Mutations in a minibinder against a bacterial outer membrane lipoprotein-sorting protein

The target is an outer membrane lipoprotein-sorting protein from bacteria; the sequence used may be one domain of it.

Target sequence: MIVLASMARAADGQHQEILKRADEARGNLGGVEWTVSIRSMENGREENRELIVEAKGYNFLATLTAPPKVRQQKLLMVDRNMWFAKPGLRKPVPISARQRLVGGVAYGDIASTNYAEDYAAKALPEEKLAGEVCNVFDLTATTKKATYDRIKYWISRDRGLGIKAEYYTVSGKLLKSATFEYTNVVNYDGADHPFISKMEIIDGVVAENTGTLTFSATKLKQVSDATLDVNLLMSR

Starting binder, 79 residues: QKREERSFEEAEEAEEFFEQFEEYFKILIKNLKILIDNRKESDGDDDDLKELIQILLDHVKDIFEYFEEFQEFFFEIVQ

Here is the predicted structure of the unmutated complex.
């Protein structure tokens, strides 16, 4: 029926807008820079990384700054394609957003998200988490370049922020879960907006295997086309 | 209708697995070509070559893990 189809498309548009606003708080803005500190624990072994991220929408350049062994390694995302580079390599190396950077932290976890465009959303019943009423979505990947096949995503209704995610395979096996904090602030459109400050990842099977991403030094900036150009990645 | 709907969902899920495998293998092939090209230009003991090998091995590991998920899915279908 024409009315039912029109209502379904209006609901899809509302879900996309909710996801888009959640993506903005996770770096999908017109230009932003921030520092990511990663503390990974896997099977009793700790491994850490530090990166500076420059993002414009769902495109970004991450430059590793610690530890010294990985300093100046670079991770680039452009048009959903990812590349690894380091001094001494002759060409950038294609990588997948799904590949592990360290422990349970994937390359696709370190910067901006684009769930609004890369996933089809199905609304689930509302849930209350830590005193917040949440819109809850089942997200199904619509591109094979997405970091995850399936996401269950809790978005605070009042804040419009994604506060919990569960990540699944196509078959429904839980890969990992994450919680998010937004104590950073970016100022745009005449107002202060919350921005991601922490992502805590717990492995889906081994609860002691964790990854903590702390986001700091957040600032809006213009991110040049040259910064996000794979052909210039090795000349930096 | 539920049975037909579930069968359609399983077919879509199977296609998703195969499309993702195509993406994994595309990246694997590109990584292998880069490794081979760098070996032709290298004098042997090259730290950059070791890094390329590690990236490749990590990618192969991710492929095996994803294949295990496909095996679980496949067994569910044939049950």
């Amino acid at each position: 029926m024409i009315v039912l189809a029109s209502m379904a498309r209006a609901a899809d548009g509302q879900h996309q807008e909710i996801l888009k606003r959640a993506d903005e708080a996770r770096g999908n803005l017109g230009g932003v820079e921030w520092t990511v500190s990663i503390r990974s624990m896997e099977n009793g072994r700790e491994e850490n990384r530090e990166l500076i991220v420059e993002a414009k929408g769902y495109n970004f350049l991450a430059t590793l700054t610690a530890p010294p062994k990985v300093r100046q390694q670079k991770l680039l995302m452009v048009d959903r394609n990812m590349w690894f580079a380091k001094p001494g390599l002759r060409k950038p190396v294609p990588i997948s957003a799904r590949q592990r950077l360290v422990g349970g932290v994937a390359y696709g976890d370190i910067a901006s998200t684009n769930y609004a465009e890369d996933y089809a959303a199905k609304a689930l019943p509302e849930e209350k988490l830590a005193g917040e009423v949440c819109n809850v979505f089942d997200l199904t990947a619509t591109t094979k370049k997405a970091t995850y096949d399936r996401i269950k995503y809790w978005i605070s209704r009042d804040r419009g922020l994604g506060i919990k995610a569960e990540y699944y395979t196509v078959s429904g096996k839980l890969l990992k879960s994450a919680t998010f904090e937004y104590t950073n602030v970016v100022n745009y459109d005449g107002a202060d907006h919350p921005f991601i400050s922490k992502m805590e990842i717990i492995d889906g099977v081994v609860a002691e295997n964790t990854g903590t991403l702390t986001f700091s030094a957040t600032k809006l900036k213009q991110v040049s086309d040259a910064t996000l150009d794979v052909n210039l990645l090795m000349s930096r | 209708q539920k049975r037909e709907e579930r069968s359609f969902e399983e077919a879509e899920e199977a296609e998703e697995f195969f499309e993702q495998f195509e993406e994994y293998f595309k990246i694997l092939i590109k990584n292998l070509k880069i490794l081979i090209d760098n070996r032709k230009e290298s004098d042997g003991d090259d730290d950059d070559l070791k890094e390329l090998i590690q990236i490749l091995l990590d990618h192969v590991k991710d492929i095996f893990e994803y294949f295990e998920e496909f095996q679980e899915f496949f067994f569910e279908i044939v049950q």

Every structure and every binding effect described here was computed; none was measured in a laboratory.

1. The first mutant carried F17R and E23S, both in helix 1 of the binder, and the starting design served as the current lead. The F17R, E23S mutant should bind the target far less tightly than the current lead. In the lead, F17 lay against the target's V170, and E23 rested on the target's K144 and K145. The model could not settle on a position for the mutant, so its new contacts can't be read. Arginine probably suited V170 poorly, since it put a charge where a greasy ring had met a greasy side chain. The lead stayed as it was.

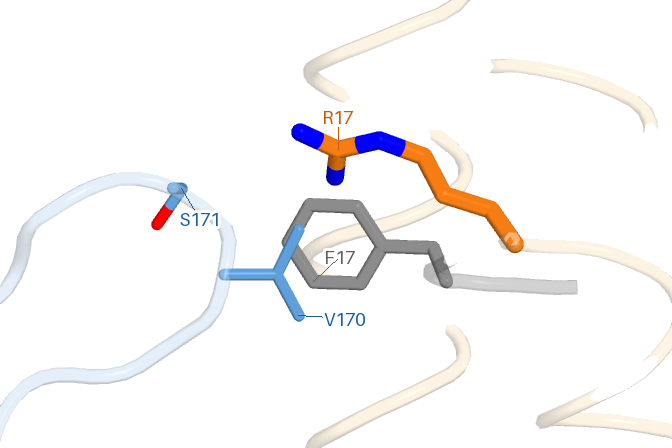
Close-up of F17R beside V170 and S171 of the target, with the old side chain in gray, the new one in orange and the target's residues in blue. Here and below, any dashes link polar atoms that lie close in one sampled model; a bond that most other predictions lack is treated as absent in the text.

2. The next mutant combined N31E and N38Q in helix 1 with D62N in helix 2. When you put N31E, N38Q and D62N into the binder, predicted affinity for the target falls sharply. N31 had only grazed the target's V93 and P94, N38 had been just as lightly placed near R90, and D62 had rested on Q99. No reliable placement came out for the mutant. One plausible cost was the charge that N31E brought to V93 and P94, which are both nonpolar. The starting design remained the current lead.

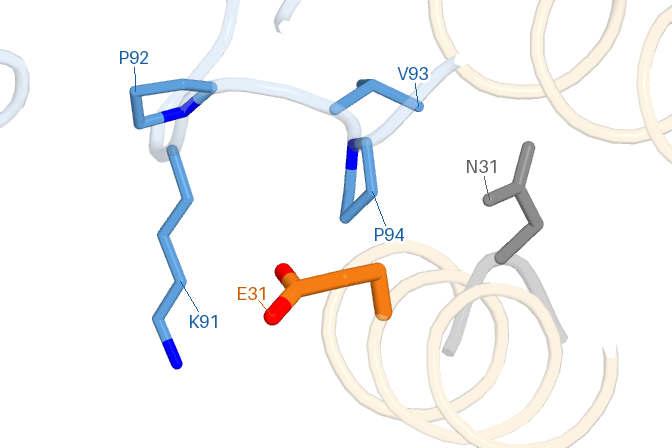
Close-up of N31E, laid onto the earlier design's pose, with K91, P92, V93 and P94 of the target.

3. Q20E in helix 1 was then paired with E65D in helix 2. Under Q20E and E65D, predicted affinity for the target goes down by a large margin. In the lead, Q20 touched the target's R98, and E65 formed a salt bridge with R100. The mutant's docking was too uncertain to show what replaced them. Aspartate keeps glutamate's negative charge on a shorter side chain, so D65 may have fallen short of R100. The lead was unchanged.

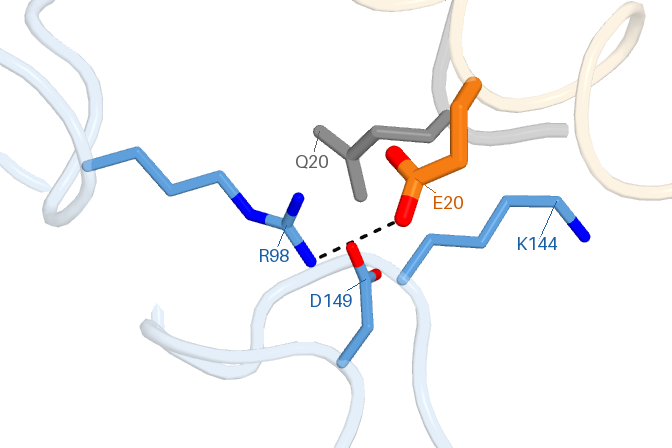
Close-up of Q20E with R98, K144 and D149 of the target.

4. Y24R in helix 1 and E69Y in helix 2 came next. The Y24R, E69Y mutant's predicted grip on the target is much looser than before. Y24 had sat at the edge of the interface near the target's R98. E69 had done more, lying against T169 and K173 and pairing its charge with K173. The model gave the mutant no dependable position. Trading the aromatic ring of Y24 for a charged chain may have been part of the problem. The lead was kept.

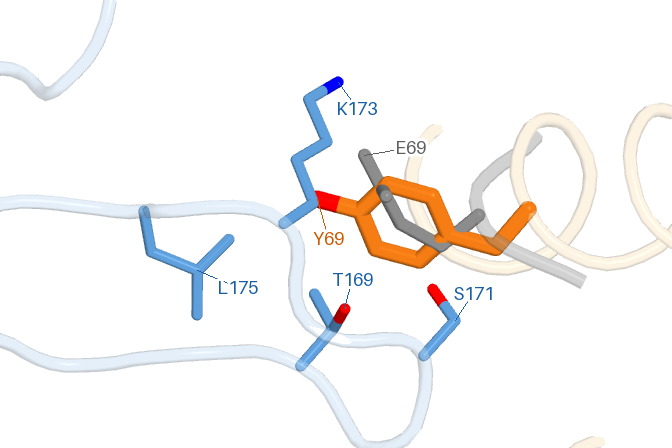
Close-up of E69Y with T169, S171, K173 and L175 of the target.

5. This mutant carried I34L and E41D in helix 1 and D48N at the start of helix 2. One would expect the I34L, E41D, D48N mutant, compared with the current lead, to bind the target more tightly. L34 kept its contact with the target's V93 and exchanged P94 for K91. D41 still made a salt bridge with R90, though the hydrogen bond from the backbone at 41 was gone. N48 gave up the salt bridge D48 had made with K86, but its side chain hydrogen-bonded to the backbone of G88 while staying against G88 and L89. Asparagine's neutral amide probably suited that exposed backbone. Elsewhere, I55 reached V93 and E72 formed a salt bridge with K173. All three mutations were carried forward in the new current lead.

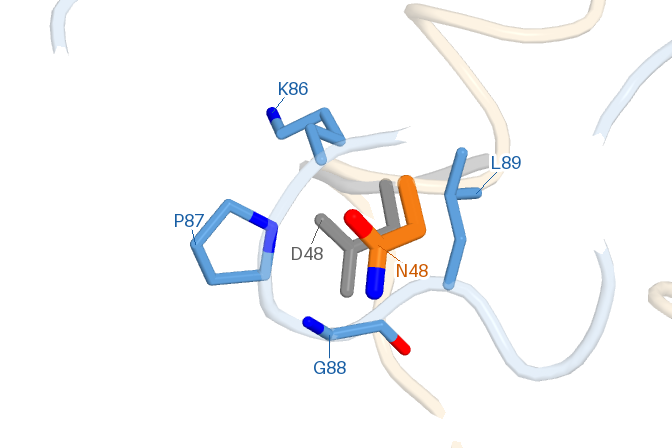
Close-up of D48N with K86, P87, G88 and L89 of the target.

6. D43E, in the loop between the helices, was joined by Y66I and F73T in helix 2. The D43E, Y66I, F73T mutant should bind the target far less tightly than the current lead. D43 had no steady contact with the target. Y66 had hydrogen-bonded to the target's D149, and F73 had lain against S171. The mutant could not be placed with any certainty. Isoleucine has no polar group in its side chain, so I66 could not have replaced the hydrogen bond to D149. The lead from the fifth mutant stood.

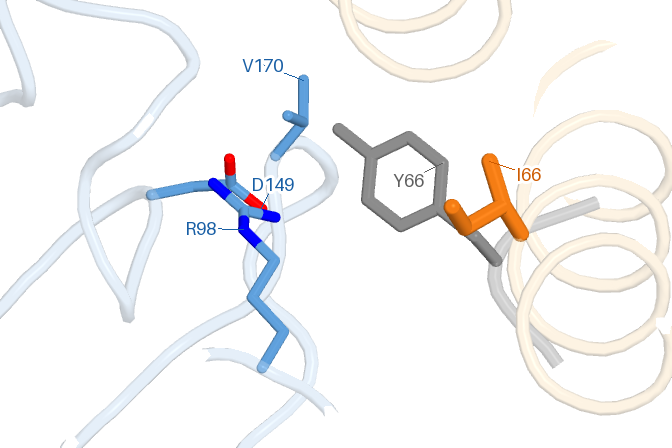
Close-up of Y66I with R98, D149 and V170 of the target.

7. F17M in helix 1 was tried with E65P in helix 2. When you put F17M and E65P into the binder, predicted affinity for the target falls steeply. F17 still met the target's V170 in the lead, and E65 still held its salt bridge with R100. Neither new contact could be read, because the mutant's pose was unreliable. Proline tends to disrupt a helix when placed within one, and that may have disturbed helix 2 as well as removing the charge facing R100. The lead did not change.

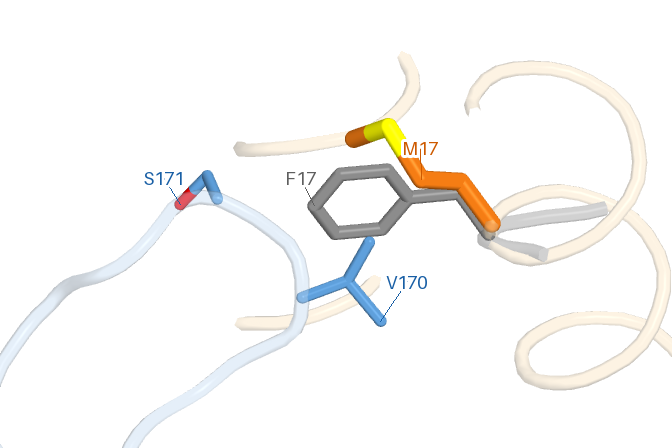
Close-up of F17M with V170 and S171 of the target.

8. E16K and F17L, neighbors in helix 1, were combined with D47M in helix 2. Under E16K, F17L and D47M, predicted affinity for the target drops a long way. E16 had formed a salt bridge with the target's R150 and touched V170, the same valine F17 lay against. D47 had only brushed K86. The model found no trustworthy pose for the mutant. E16K set a positive charge where a negative one had faced R150, which likely counted against it. The current lead was retained.

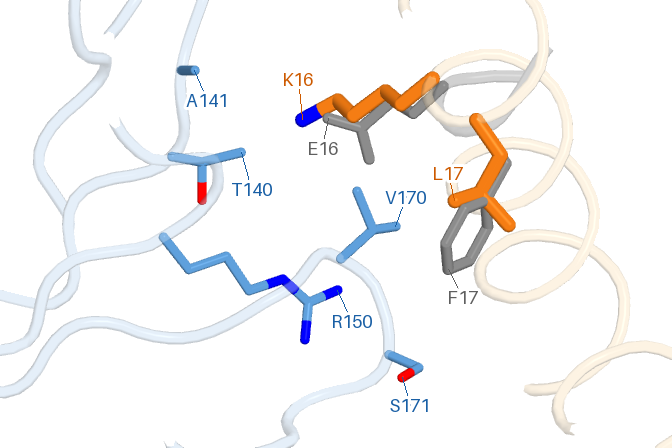
Close-up of E16K and F17L with T140, A141, R150, V170 and S171 of the target.

9. F17W in helix 1 accompanied L52G and D62P in helix 2. The F17W, L52G, D62P mutant's predicted grip on the target is far looser than before. In the lead, F17 met the target's V170, L52 lay between L89 and V93, and D62 rested on Q99. The mutant's arrangement on the target was left unresolved. Glycine has no side chain to fill the place of L52, so the greasy contact with L89 and V93 was probably lost. The lead held its place.

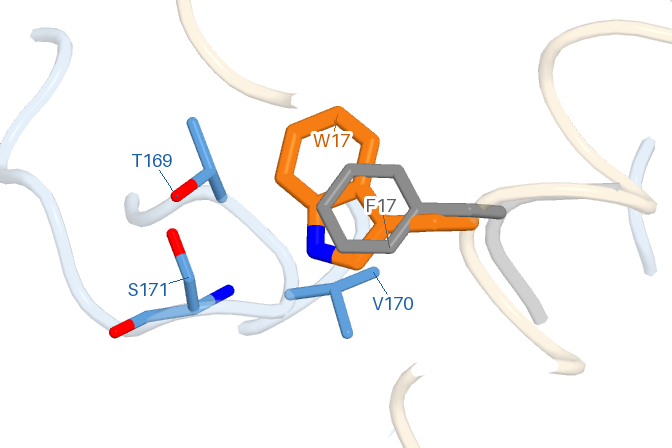
Close-up of F17W, laid onto the earlier design's pose, with T169, V170 and S171 of the target.

10. Two helix 1 mutations, E23D and L34Y, made up this mutant. One would expect the E23D, L34Y mutant, compared with the current lead, to bind the target much more weakly. E23 had rested on the target's K144 and K145, while L34 had lain against K91 and V93. With the mutant's position in doubt, its contacts can't be compared. Tyrosine is bulkier than leucine, and the space beside K91 and V93 may not have accommodated it. The lead, with L34, was kept.

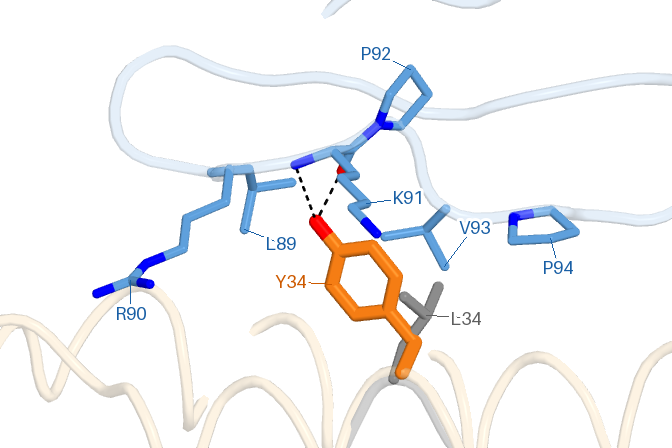
Close-up of L34Y with L89, R90, K91, P92, V93 and P94 of the target.

11. D41S, at the end of helix 1, was combined with D43E in the loop and H59A in helix 2. The D41S, D43E, H59A mutant should bind the target less tightly than the current lead. Here the pose could be read. S41 hydrogen-bonded to the target's R90 but, having no charge, could not keep the salt bridge D41 had made, which probably weakened that corner. E43 made no steady contact, as D43 had made none. A59 was left with only a slight touch on Q99. E23 gained a salt bridge with K145, but Q20 lost its hydrogen bond to the backbone of K144. The lead stayed in place.

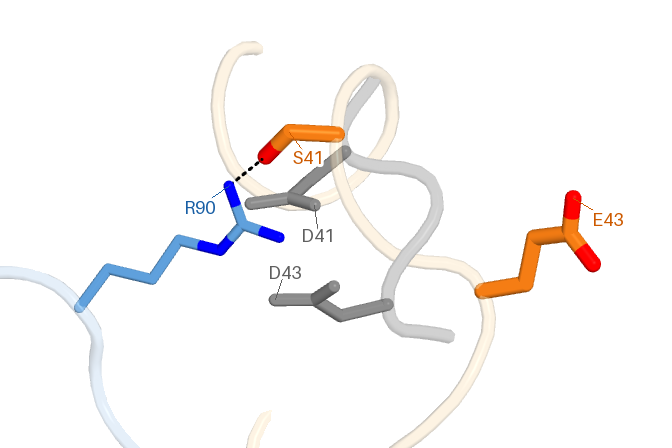
Close-up of D41S and D43E with R90 of the target.

12. E23K in helix 1 was paired with N48S in helix 2. When you put E23K and N48S into the binder, predicted affinity for the target falls heavily. E23 had lain on the target's K144 and K145. N48 had hydrogen-bonded to the backbone of G88 and rested against G88 and L89. The model offered no firm pose for the replacements. Lysine at 23 would have brought a third positive charge to K144 and K145, and repulsion is a likely cost. The lead kept E23 and N48.

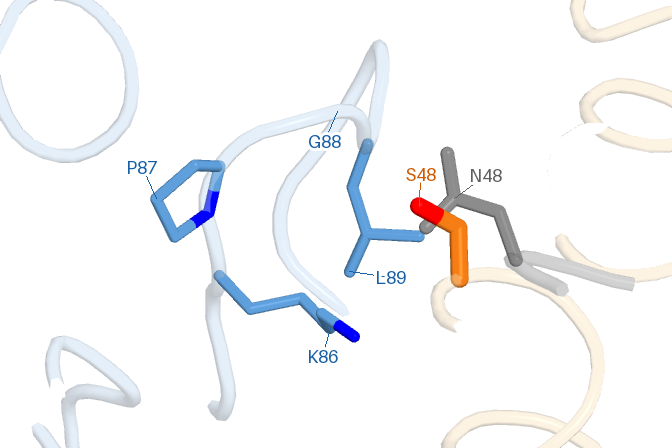
Close-up of N48S with K86, P87, G88 and L89 of the target.

13. D41L in helix 1 was then tried with E72D in helix 2. Under D41L and E72D, predicted affinity for the target goes down greatly. Both lead residues had made salt bridges, D41 with the target's R90 and E72 with K173. The mutant again lacked a believable placement. Leucine cannot pair with the charge on R90, so the loss of D41 probably hurt. The lead was not replaced.

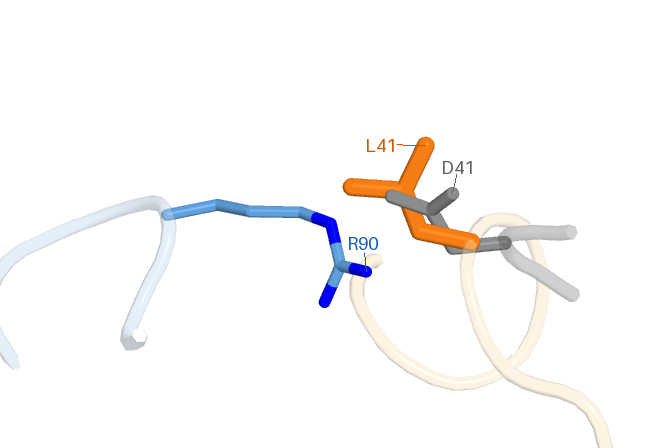
Close-up of D41L, laid onto the earlier design's pose, with R90 of the target.

14. This mutant carried H59L and E69D, both in helix 2. The H59L, E69D mutant's predicted grip on the target is tighter than before. L59 kept the contact with the target's Q99. D69 gave up the salt bridge E69 had made with K173, but hydrogen-bonded to T169 and S171 while still lying against T169. The shorter acid seems to have suited those two hydroxyl-bearing residues. There were losses too: F73 no longer touched S171, and Q20 lost its hydrogen bond to the backbone of K144. L59 and D69 joined the new current lead.

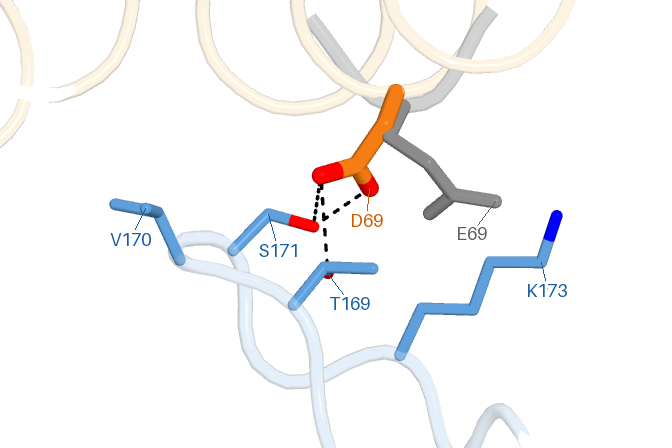
Close-up of E69D with T169, V170, S171 and K173 of the target.

15. E16K in helix 1 was combined with D69T in helix 2. One would expect the E16K, D69T mutant, compared with the current lead, to bind the target more weakly. K16 still lay against the target's V170, but the salt bridge with R150 was gone, as expected when lysine replaces an acid facing arginine. T69 touched T169 and K173 without the hydrogen bonds D69 had made to T169 and S171. New contacts from F17 to S171 and Y24 to R98 did not make up the difference. The lead kept E16 and D69.

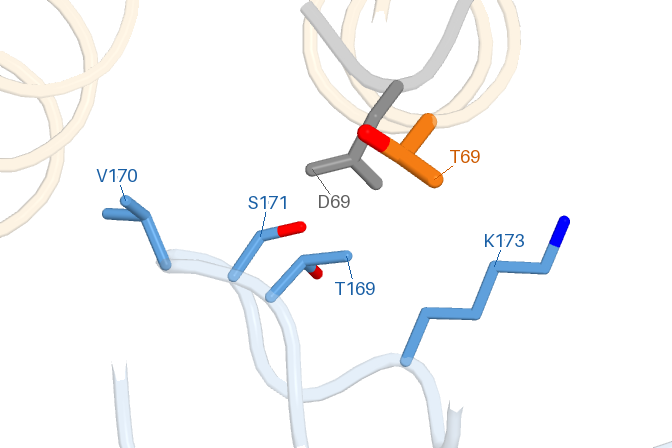
Close-up of D69T with T169, V170, S171 and K173 of the target.

16. Three helix 1 mutations, F17Q, Y24E and D37E, were made together. The F17Q, Y24E, D37E mutant should bind the target far less tightly than the current lead. F17 had met the target's V170, Y24 had skirted S96 and R98, and D37 had come only lightly near R90. The computed pose was too unsure to interpret. Glutamine's polar amide was probably a poorer match for V170 than the greasy ring of F17. The lead was left alone.

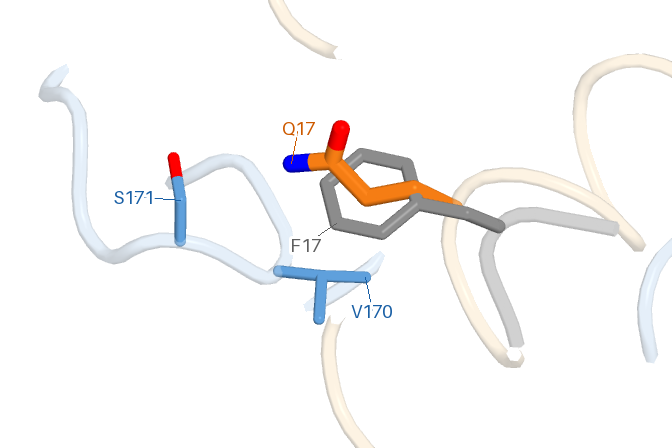
Close-up of F17Q with V170 and S171 of the target.

17. E23Y and N31Q, both in helix 1, formed this mutant. When you put E23Y and N31Q into the binder, predicted affinity for the target rises. Y23 stayed against the target's K144 and K145, where E23 had been. Q31 kept the side-chain hydrogen bond to the backbone of P94, and added one to Q99 and a contact with V93. Glutamine has the same amide as asparagine on a longer chain, which probably helped it reach further. N48 also came to touch K86, while I55 lost V93 and I27 lost S96. Both mutations entered the new current lead.

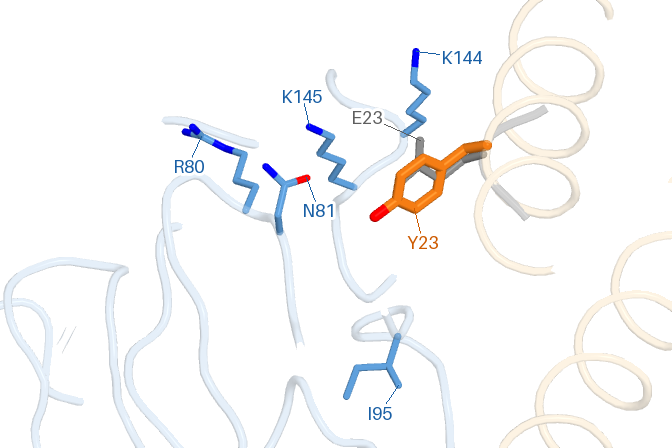
Close-up of E23Y with R80, N81, I95, K144 and K145 of the target.

18. Q20N in helix 1 was joined by E51T and D58E in helix 2. Under Q20N, E51T and D58E, predicted affinity for the target goes down by a wide margin. N20 hydrogen-bonded to the target's D149, but lost Q20's contacts with R98 and K144 and its hydrogen bond to the K144 backbone; the shorter side chain may explain that. T51 stayed against F84 and K86 and hydrogen-bonded to K86. E58 kept a faint touch on R100. D69 lost its hydrogen bonds to the backbone of V170 and S171. These changes don't fully account for so large a fall. The lead was retained.

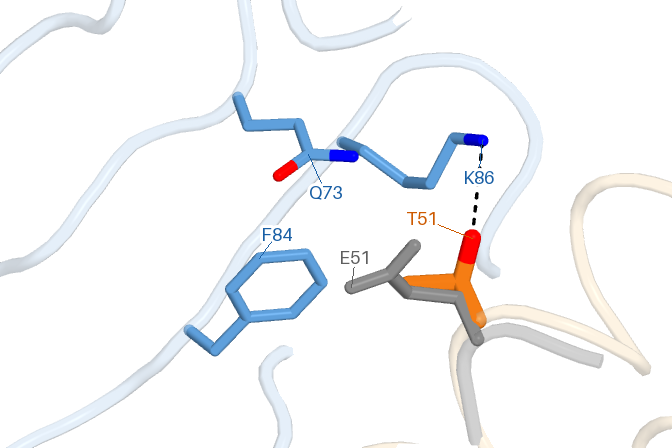
Close-up of E51T with Q73, F84 and K86 of the target.

The best design overall was therefore the one carrying I34L, E41D, D48N, H59L, E69D, E23Y and N31Q, and it was predicted to bind far better than the starting design.

Best binder: QKREERSFEEAEEAEEFFEQFEYYFKILIKQLKLLIDNRKDSDGDDDNLKELIQILLDLVKDIFEYFEDFQEFFFEIVQ

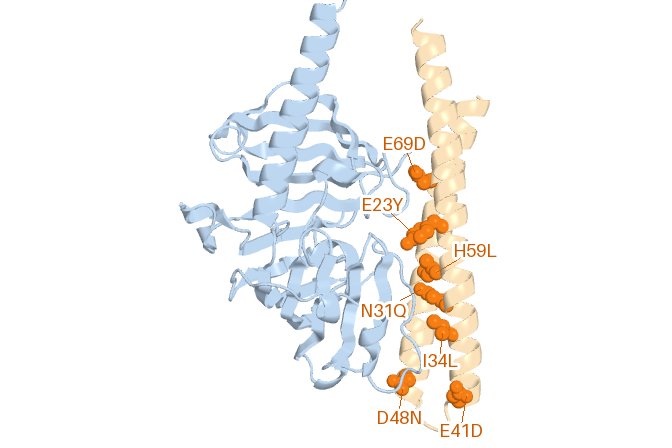
The whole final complex, with the target in pale blue, the binder in pale orange and the side chains that differ from the start as orange spheres.

The predictions favor a binder that answers this target's many positive charges while keeping a greasy strip along its middle. Every mutant changed at least two positions, so these lessons describe combinations and none is proven for a single residue.

Along the greasy strip, L34 and L52 meet V93, with K91 and L89 beside it, and F17 meets V170. Leucine at 34 appeared in a better design and tyrosine in a much worse one. At 17, arginine, methionine, leucine, tryptophan and glutamine all appeared in much worse designs, so phenylalanine is the safest choice there, though its partners may share the blame.

Acids are favored at 16, facing R150, and at 41, facing R90. Lysine at 16 and serine or leucine at 41 accompanied losses. Position 23, over K144 and K145, did best with tyrosine; serine, aspartate and lysine there all came with large falls, so a negative charge alone was not enough.

Polar side chains of the right length seem to matter where the target offers hydrogen bonds. The predictions favor glutamine at 31, near P94 and Q99, asparagine at 48, near K86 and G88, and aspartate at 69, near T169 and S171. Glutamine at 20 and glutamate at 51 are best left alone, since their replacements fared badly in company. At 59, leucine over Q99 looks preferable to alanine.

The things to avoid are positive charge facing R150 or the K144 and K145 pair, proline within helix 2, and the loss of side chains that fill the greasy strip.